We began with a nanobody of 113 residues, modelled against an Actinomycetes transposase, or possibly one domain of it. All three of its binding loops, the CDRs, met a surface made of helices and neighbouring loops.

The target sequence was: MSIIMESMGKKRPRPRRSFTPEFKAEIVELCQRGDRTLRQVSQDFDLTETAVRDWVKQADLDAGARTDGLTSSERDELAQLRRENRRLREDVDILKRATAFFAKETR

The starting nanobody was: QVQLVESGGGLVQPGRSLRLSCAASGYTLSSSLVAWYRQAPGKQRELVASIAKDGSTDYADSVKGRFTISRDNGKNTVYLQMNSLKPEDTAVYYCNVPLHDYWGQGTQVTVSS

Predicted starting complex, target first:
């Protein structure tokens, strides 16, 4: 691990952080106001530009300001449906195997 | 998809006026700061005017008092009223949403006697 970090030079990964929805909303509002650029806001709060850009995009989608993606509600629903679909496919696979076994037993 | 479409450019004599329009589709222009930039041949693109989400405006010194930026939220359109035009205002004018790096294709303004 440390050899890989040293071979990367000074580009060490930033510690992983979690952010409250309230903090994200404050960052988004600052960006939308336009007093500072997205880059300046990112630097001032020690955030990556990518993270801030993602937060602003999601906020715009959730507010209906843009329609080129899913709202947070739609993303949550899609994830839930995908989990249920996987579960149902697993159940069908189990039933197919059981059916094949019993068909062989009753021959 | 988001599109910004500028219109209203043209060839005019010095001292005349033009009104540029920036119409957006797929994005609500009142959601963030909207700016007009211009780029003259051989020069870097420069900020001309901006209108913030709250409606406050800002102008480059070179156009202050002559240009007015405004927004019609019902039409999802931002305008640039350009009065007392000078030859040095000759440029391609771009509508821009800096937050998302959205740009229109630009509209040519030429001020020539």
């Amino acid at each position: 691990m440390s050899i890989i970090m040293e071979s990367m030079g000074k580009k060490r990964p930033r510690p992983r952080r979690s952010f409250t929805p309230e903090f994200k909303a404050e960052i988004v509002e600052l960006c939308q106001r336009g007093d500072r650029t997205l880059r300046q806001v990112s630097q001032d709060f020690d955030l990556t530009e990518t993270a801030v850009r993602d937060w602003v995009k999601q906020a715009d989608l959730d507010a209906g300001a843009r329609t080129d993606g899913l709202t947070s509600s739609e993303r949550d629903e899609l994830a839930q449906l995908r989990r249920e679909n996987r579960r149902l496919r697993e159940d069908v696979d189990i039933l197919k195997r059981a059916t094949a076994f019993f068909a062989k037993e009753t021959r | 998809q988001v599109q910004l479409v500028e219109s209203g450019g043209g060839l005019v004599q010095p001292g005349r006026s033009l009104r540029l329009s920036c119409a957006a589709s797929g994005y609500t222009l009142s959601s963030s700061l909207v700016a007009w930039y211009r780029q003259a041949p051989g020069k870097q693109r420069e900020l001309v005017a901006s209108i913030a989400k709250d409606g406050s405006t800002d102008y480059a010194d070179s156009v202050k008092g002559r240009f007015t930026i405004s927004r019609d939220n019902g039409k999802n359109t931002v305008y640039l009223q350009m009065n007392s035009l000078k030859p040095e205002d000759t440029a391609v004018y771009y509508c821009n949403v800096p937050l998302h790096d959205y740009w229109g294709q630009g509209t040519q303004v030429t001020v020539s006697s």

Residues are numbered sequentially along each chain, without an antibody numbering scheme. Nothing here was measured: the structures were predicted, and every effect reflects a computed score for the interface.

In CDR1, Thr28 and Leu33 made backbone-to-backbone hydrogen bonds with the target's Ala65 and Gln32, respectively. Ser32 also rested on target Gln32, and Lys53 in CDR2 hydrogen-bonded to it. In CDR3, Leu99 nestled among the target's Cys31, Gln32, Leu38 and Val56, while His100 and Tyr102 both hydrogen-bonded to target Arg66. This was our first template, meaning the best design so far, from which each candidate was made and against which it was judged.

The first candidate carried L99M, and it ranked far worse. The nanobody could no longer be placed reliably, so there were no new contacts to inspect. Methionine is hydrophobic too, but longer and more flexible, which suggests that the patch around target Leu38 and Val56 suited leucine's compact, branched shape.

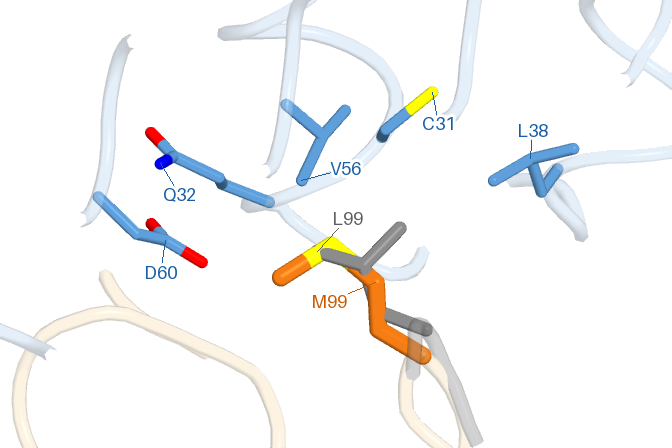
L99M is shown beside target Cys31, Gln32, Leu38 and Val56, with the old side chain gray, the new one orange and target residues blue. The close-ups each come from a single predicted structure, whose polar contacts are dashed; some don't hold up in repeat predictions, and the text doesn't count them.

Next came G26R, K53R and H100F together, and the modelled interface improved. In CDR1, where glycine had only grazed the target, Arg26 hydrogen-bonded to the backbone of Thr67 and lay against Asp68. The binder's Arg53 kept the bond to target Gln32 and added packing. Phe100 gave up histidine's bonds to target Asp60 and Arg66 and settled against target Arg53, Val56 and Lys57, whose hydrocarbon portions can cushion a ring. Nearby, binder Tyr27 gained packing on Arg66 and Thr28 another bond to Ala65, although Ser32 loosened from Gln32. The credit could not be divided, and all three substitutions entered the template.

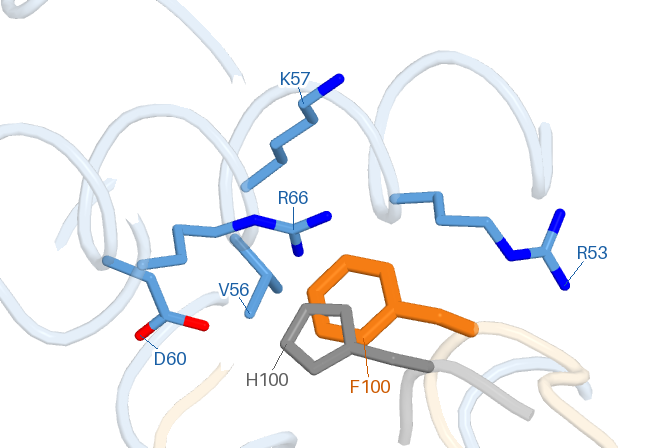
H100F is shown with target Arg53, Val56, Lys57, Asp60 and Arg66.

L33I, in CDR1, was predicted to bind more weakly. By now leucine only brushed target Gly34, and isoleucine actually packed against it, so the contacts did not explain the loss. Perhaps branching closer to the backbone suited the nanobody less well.

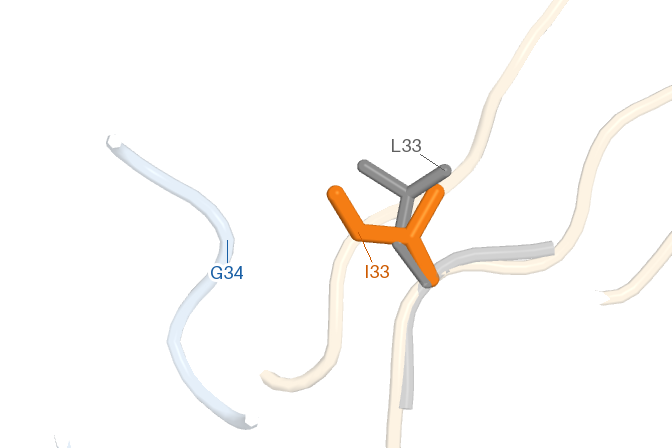
L33I is shown next to target Gly34.

In CDR2, A52Q ranked better and became part of the template. Alanine had made no lasting contact, whereas glutamine just reached the target's Arg33, Gly34 and Asp35. A longer polar side chain may have complemented that polar stretch, though such light contact is a thin explanation.

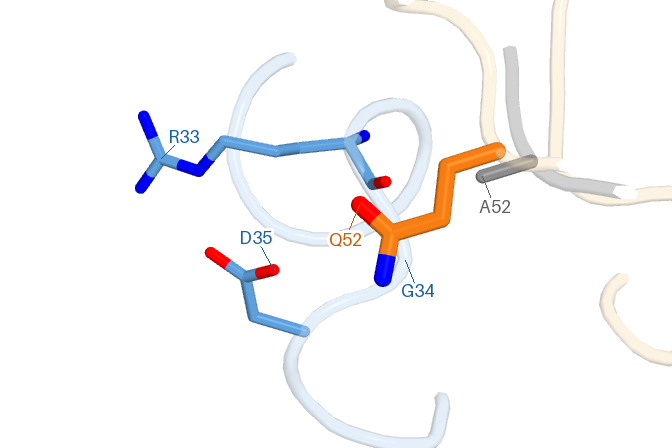
A52Q appears beside target Arg33, Gly34 and Asp35.

With Y27W, in CDR1, the modelled interface deteriorated sharply. Tyrosine had lain against target Arg66, and with tryptophan no dependable arrangement of the complex emerged. Either ring can pack against arginine in principle, so the larger one may simply not have fitted.

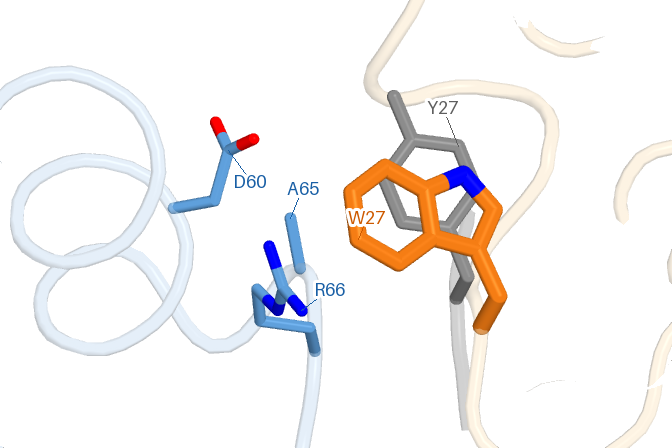
Y27W is drawn with target Asp60, Ala65 and Arg66.

The combination of R26G, S32I and F100G was far inferior by the score, and its position on the target was uncertain. The glycines removed side chains that had rested on target Asp68 and on the helix around Val56, while isoleucine added bulk near target Gln32. Lost packing, looser loops or crowding could each have contributed.

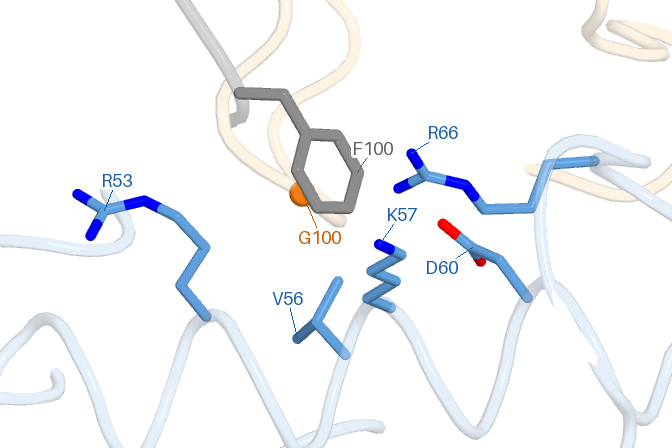
F100G is shown among target Arg53, Val56, Lys57, Asp60 and Arg66.

Another candidate combined R26G, R53K and F100P, and it ranked far worse, again without a trustworthy placement. In the template, the binder's Arg53 had by now formed a salt bridge with target Glu29, which lysine might have reached less well. Arg26 was gone too, and proline both removed the aromatic ring and constrained the CDR3 backbone. These effects could not be separated.

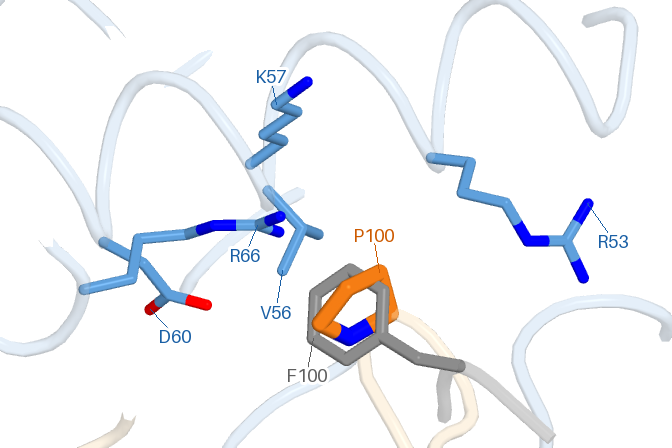
F100P appears with target Arg53, Val56, Lys57, Asp60 and Arg66.

Back in CDR1, S31R was expected to enhance affinity. Serine had only skimmed the target's Gln32, Asp60 and Ala65. Arginine packed against the latter two and formed a salt bridge with Asp60, so it plausibly offered both the reach and the charge for this acidic spot. Although the binder's Arg53 lost its hydrogen bond to Gln32, Arg31 was carried forward.

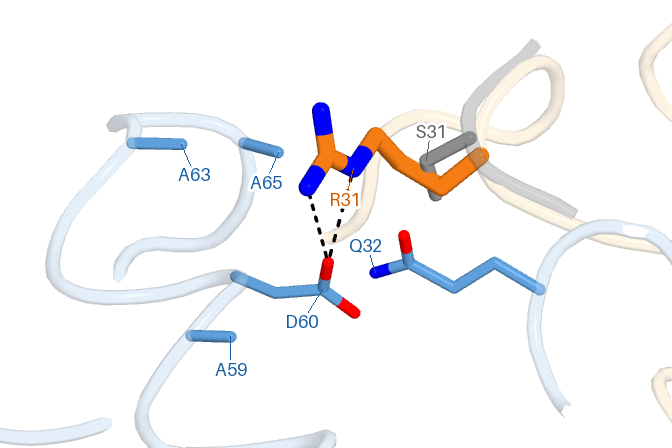
S31R is shown with target Gln32, Ala59, Asp60, Ala63 and Ala65.

L33F, F100V and Y102F together were predicted to bind much more weakly, and the model found no convincing way to seat the nanobody. Position 33 had grown near target Gly34, position 100 had shrunk beside Val56 and Lys57, and position 102 had lost the hydroxyl that presumably bonded to Arg66. Any of these might have mattered.

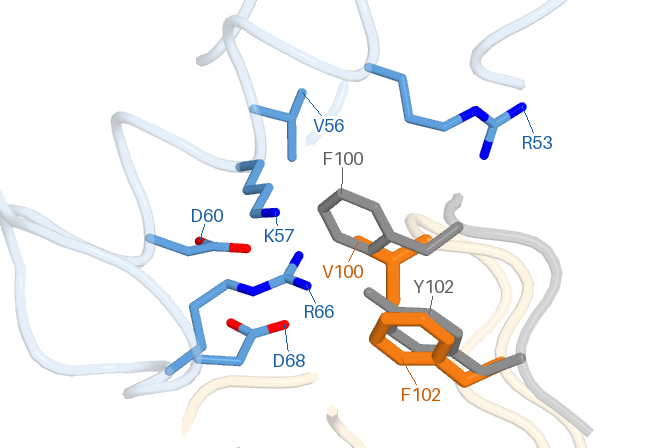
F100V and Y102F are drawn with target Arg53, Val56, Lys57, Asp60, Arg66 and Asp68.

F100D on its own ranked far worse and left the complex poorly defined. Phenylalanine had covered target Val56 and Lys57. You might expect an acid to suit the neighbouring Lys57 and Arg53 of the target, but the result suggests that this site favored broad nonpolar contact over a short, oppositely charged group.

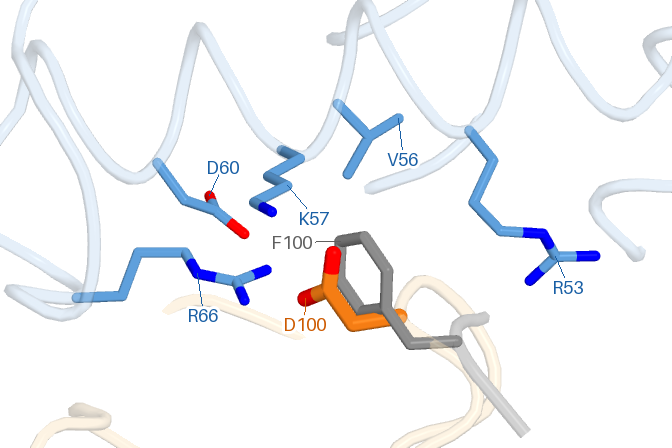
F100D is shown beside target Arg53, Val56, Lys57, Asp60 and Arg66.

Y27F proved inferior by the score. The ring still lay against target Arg66, and only the hydroxyl was missing. That group seems to have contributed something, although the contacts did not reveal what.

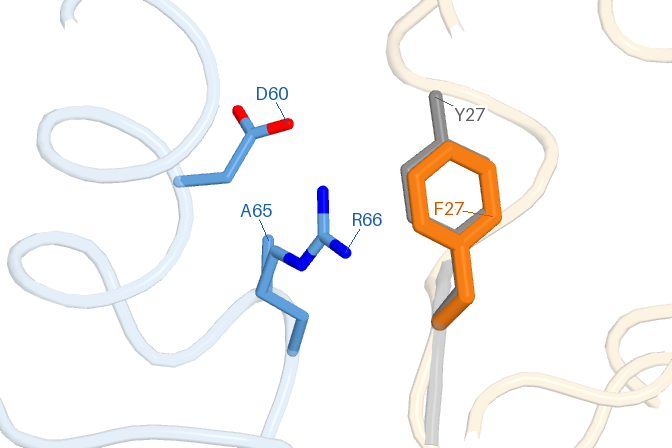
Y27F appears with target Asp60, Ala65 and Arg66.

Then F100V was tried alone, and it was expected to reduce affinity. Valine lost the packing on target Val56 and Lys57 and merely grazed target Arg53 and Arg66. The binder's Tyr27 and Tyr102 both let go of Arg66, and new contacts from its Arg53, Pro98 and Leu99 did not compensate. Being hydrophobic was apparently not enough without the ring's reach.

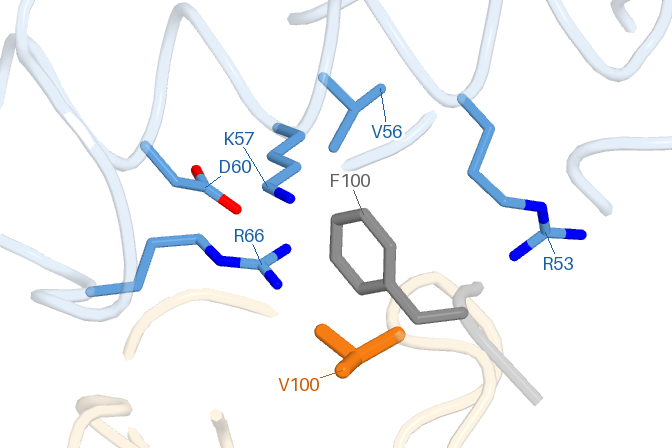
F100V is drawn among target Arg53, Val56, Lys57, Asp60 and Arg66.

The candidate with R31N ranked worse. Asparagine still rested on target Ala65, but offered Asp60 a hydrogen bond in place of a salt bridge. The binder's Arg53 regained its bond to Gln32, while the Leu99 backbone lost one to the target's Arg53. This supported the idea that length and positive charge both helped at position 31.

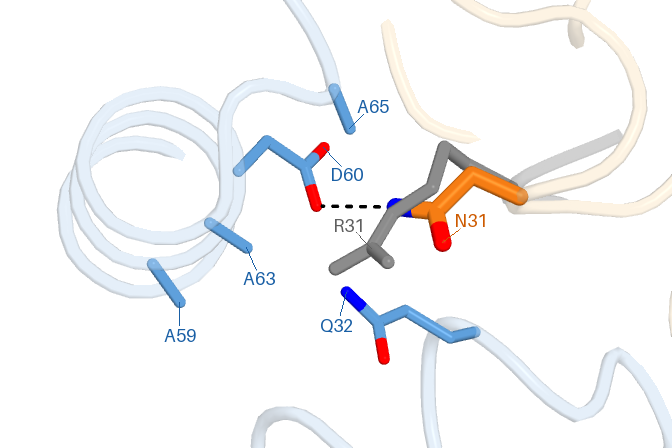
R31N is shown with target Gln32, Ala59, Asp60, Ala63 and Ala65.

When R26G, R31Y and Q52A came together, the modelled interface deteriorated greatly, and no reliable placement remained. This candidate removed the arginine beside target Thr67 and Asp68, the charge facing Asp60, and the glutamine near Gly34. With so much changed, it said little about tyrosine itself.

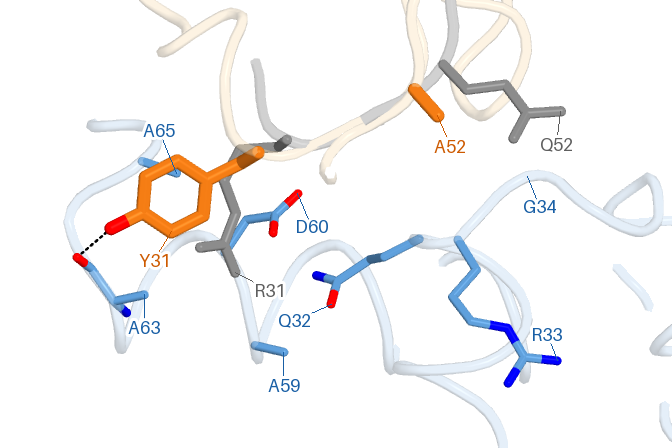
R31Y and Q52A appear with target residues including Gln32, Arg33, Gly34, Asp60 and Ala65.

S32N, in CDR1, was predicted to bind more weakly. Serine had hardly met target Gln32, whereas asparagine hydrogen-bonded to Asp60, and the binder's Arg53 and Tyr102 gained packing as well. Those gains left the outcome unexplained. One possibility is that asparagine competed with binder Arg31 for the same acid.

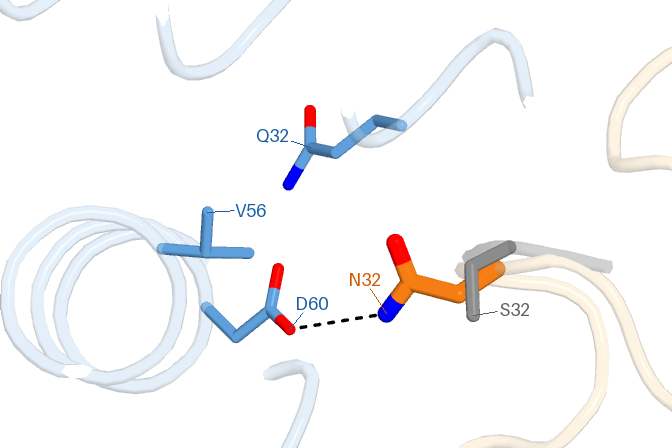
S32N is drawn beside target Gln32, Val56 and Asp60.

T28K left the ranking essentially unchanged, so the template kept threonine. Lysine lost the side-chain hydrogen bond to target Ala65 but preserved the packing and the bond between the two backbones. This CDR1 position therefore seemed to work largely through its main chain.

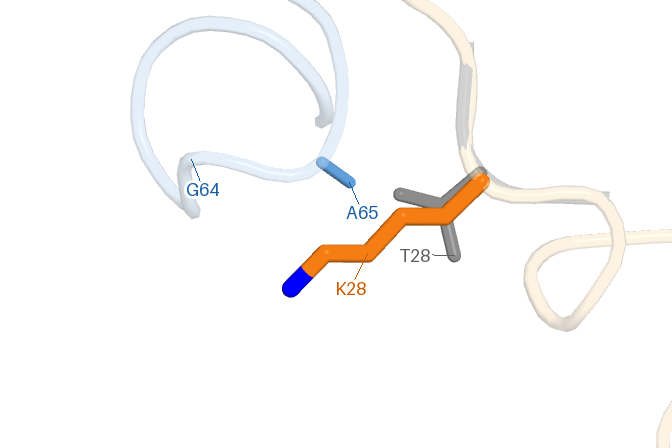
T28K is shown next to target Gly64 and Ala65.

Next door, Y27K was inferior by the score. Lysine maintained packing on target Arg66 and added a salt bridge to Asp60. However, binder Arg31 stopped packing on Asp60, and Thr28 lost its side-chain bond to Ala65. The new charge pair may have come at the expense of its neighbours.

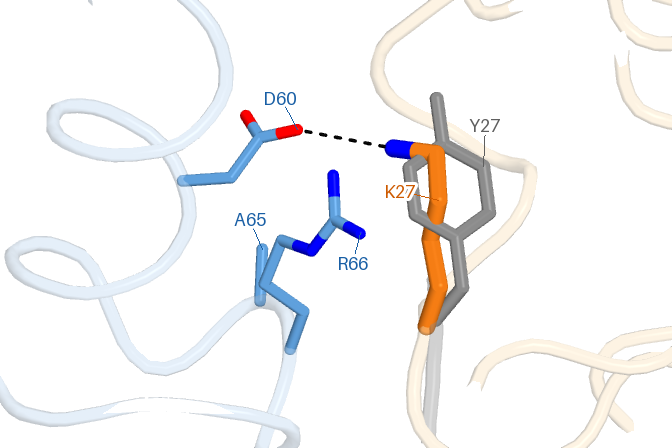
Y27K appears with target Asp60, Ala65 and Arg66.

A candidate bearing R31H, Q52L and F100G ranked far worse. Histidine hydrogen-bonded to target Gln32 and Asp60 but lacked the salt bridge, and leucine settled on Gly34. Gly100 made no persistent contact, and binder Tyr27 came away from Arg66. The losses at positions 31 and 100 echoed the single substitutions there, though no one change could be assigned the decline.

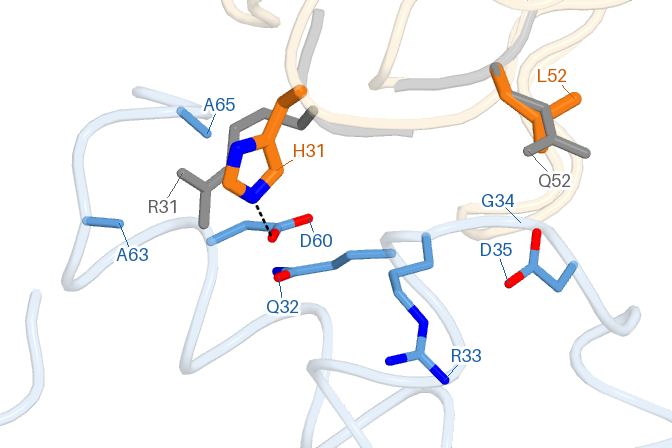
R31H and Q52L are shown with target residues including Gln32, Gly34, Asp60 and Ala65.

The best design overall was thus the template that emerged with S31R, carrying G26R, S31R, A52Q, K53R and H100F. It ranked far better than the starting nanobody, and its interface was predicted with confidence.

Its sequence was: QVQLVESGGGLVQPGRSLRLSCAASRYTLSRSLVAWYRQAPGKQRELVASIQRDGSTDYADSVKGRFTISRDNGKNTVYLQMNSLKPEDTAVYYCNVPLFDYWGQGTQVTVSS

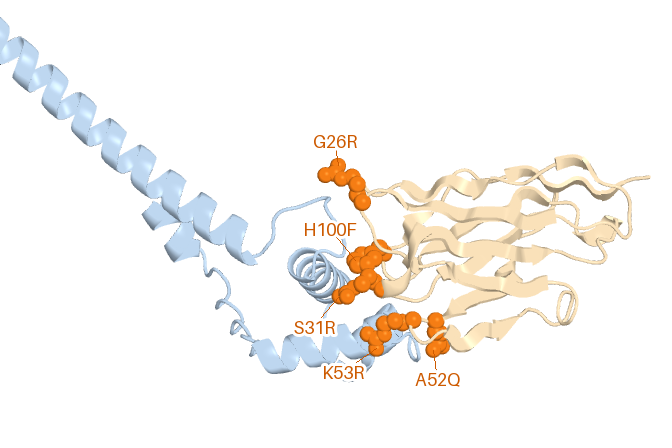
The whole final complex is shown with the target pale blue, the binder pale orange and the side chains that differ from the start as orange spheres.

So what did this target want from a binder? Along the target loop from Ala65 to Asp68, the predictions favored a CDR1 held by backbone hydrogen bonds at positions 26 and 28, with Tyr27 between them against Arg66. Position 28 accepted threonine or lysine, but position 27 preferred tyrosine to every alternative tried. Position 31 did best with a long, positive side chain facing target Asp60. In CDR3, the predictions favored branched Leu99 in the hydrophobic patch and aromatic Phe100 over target Val56 and Lys57, and in CDR2, glutamine over alanine at position 52. The binder's Arg26, Arg53 and Tyr102 engaged target Asp68, Glu29 and Arg66, respectively, although none was tested alone.

The predictions argued against methionine at position 99, small or acidic residues at 100, isoleucine at 33, and extra partners for target Asp60 from positions 27 or 32. Several candidates gained a contact and still ranked worse, so any new bond had to be weighed against what it might disturb.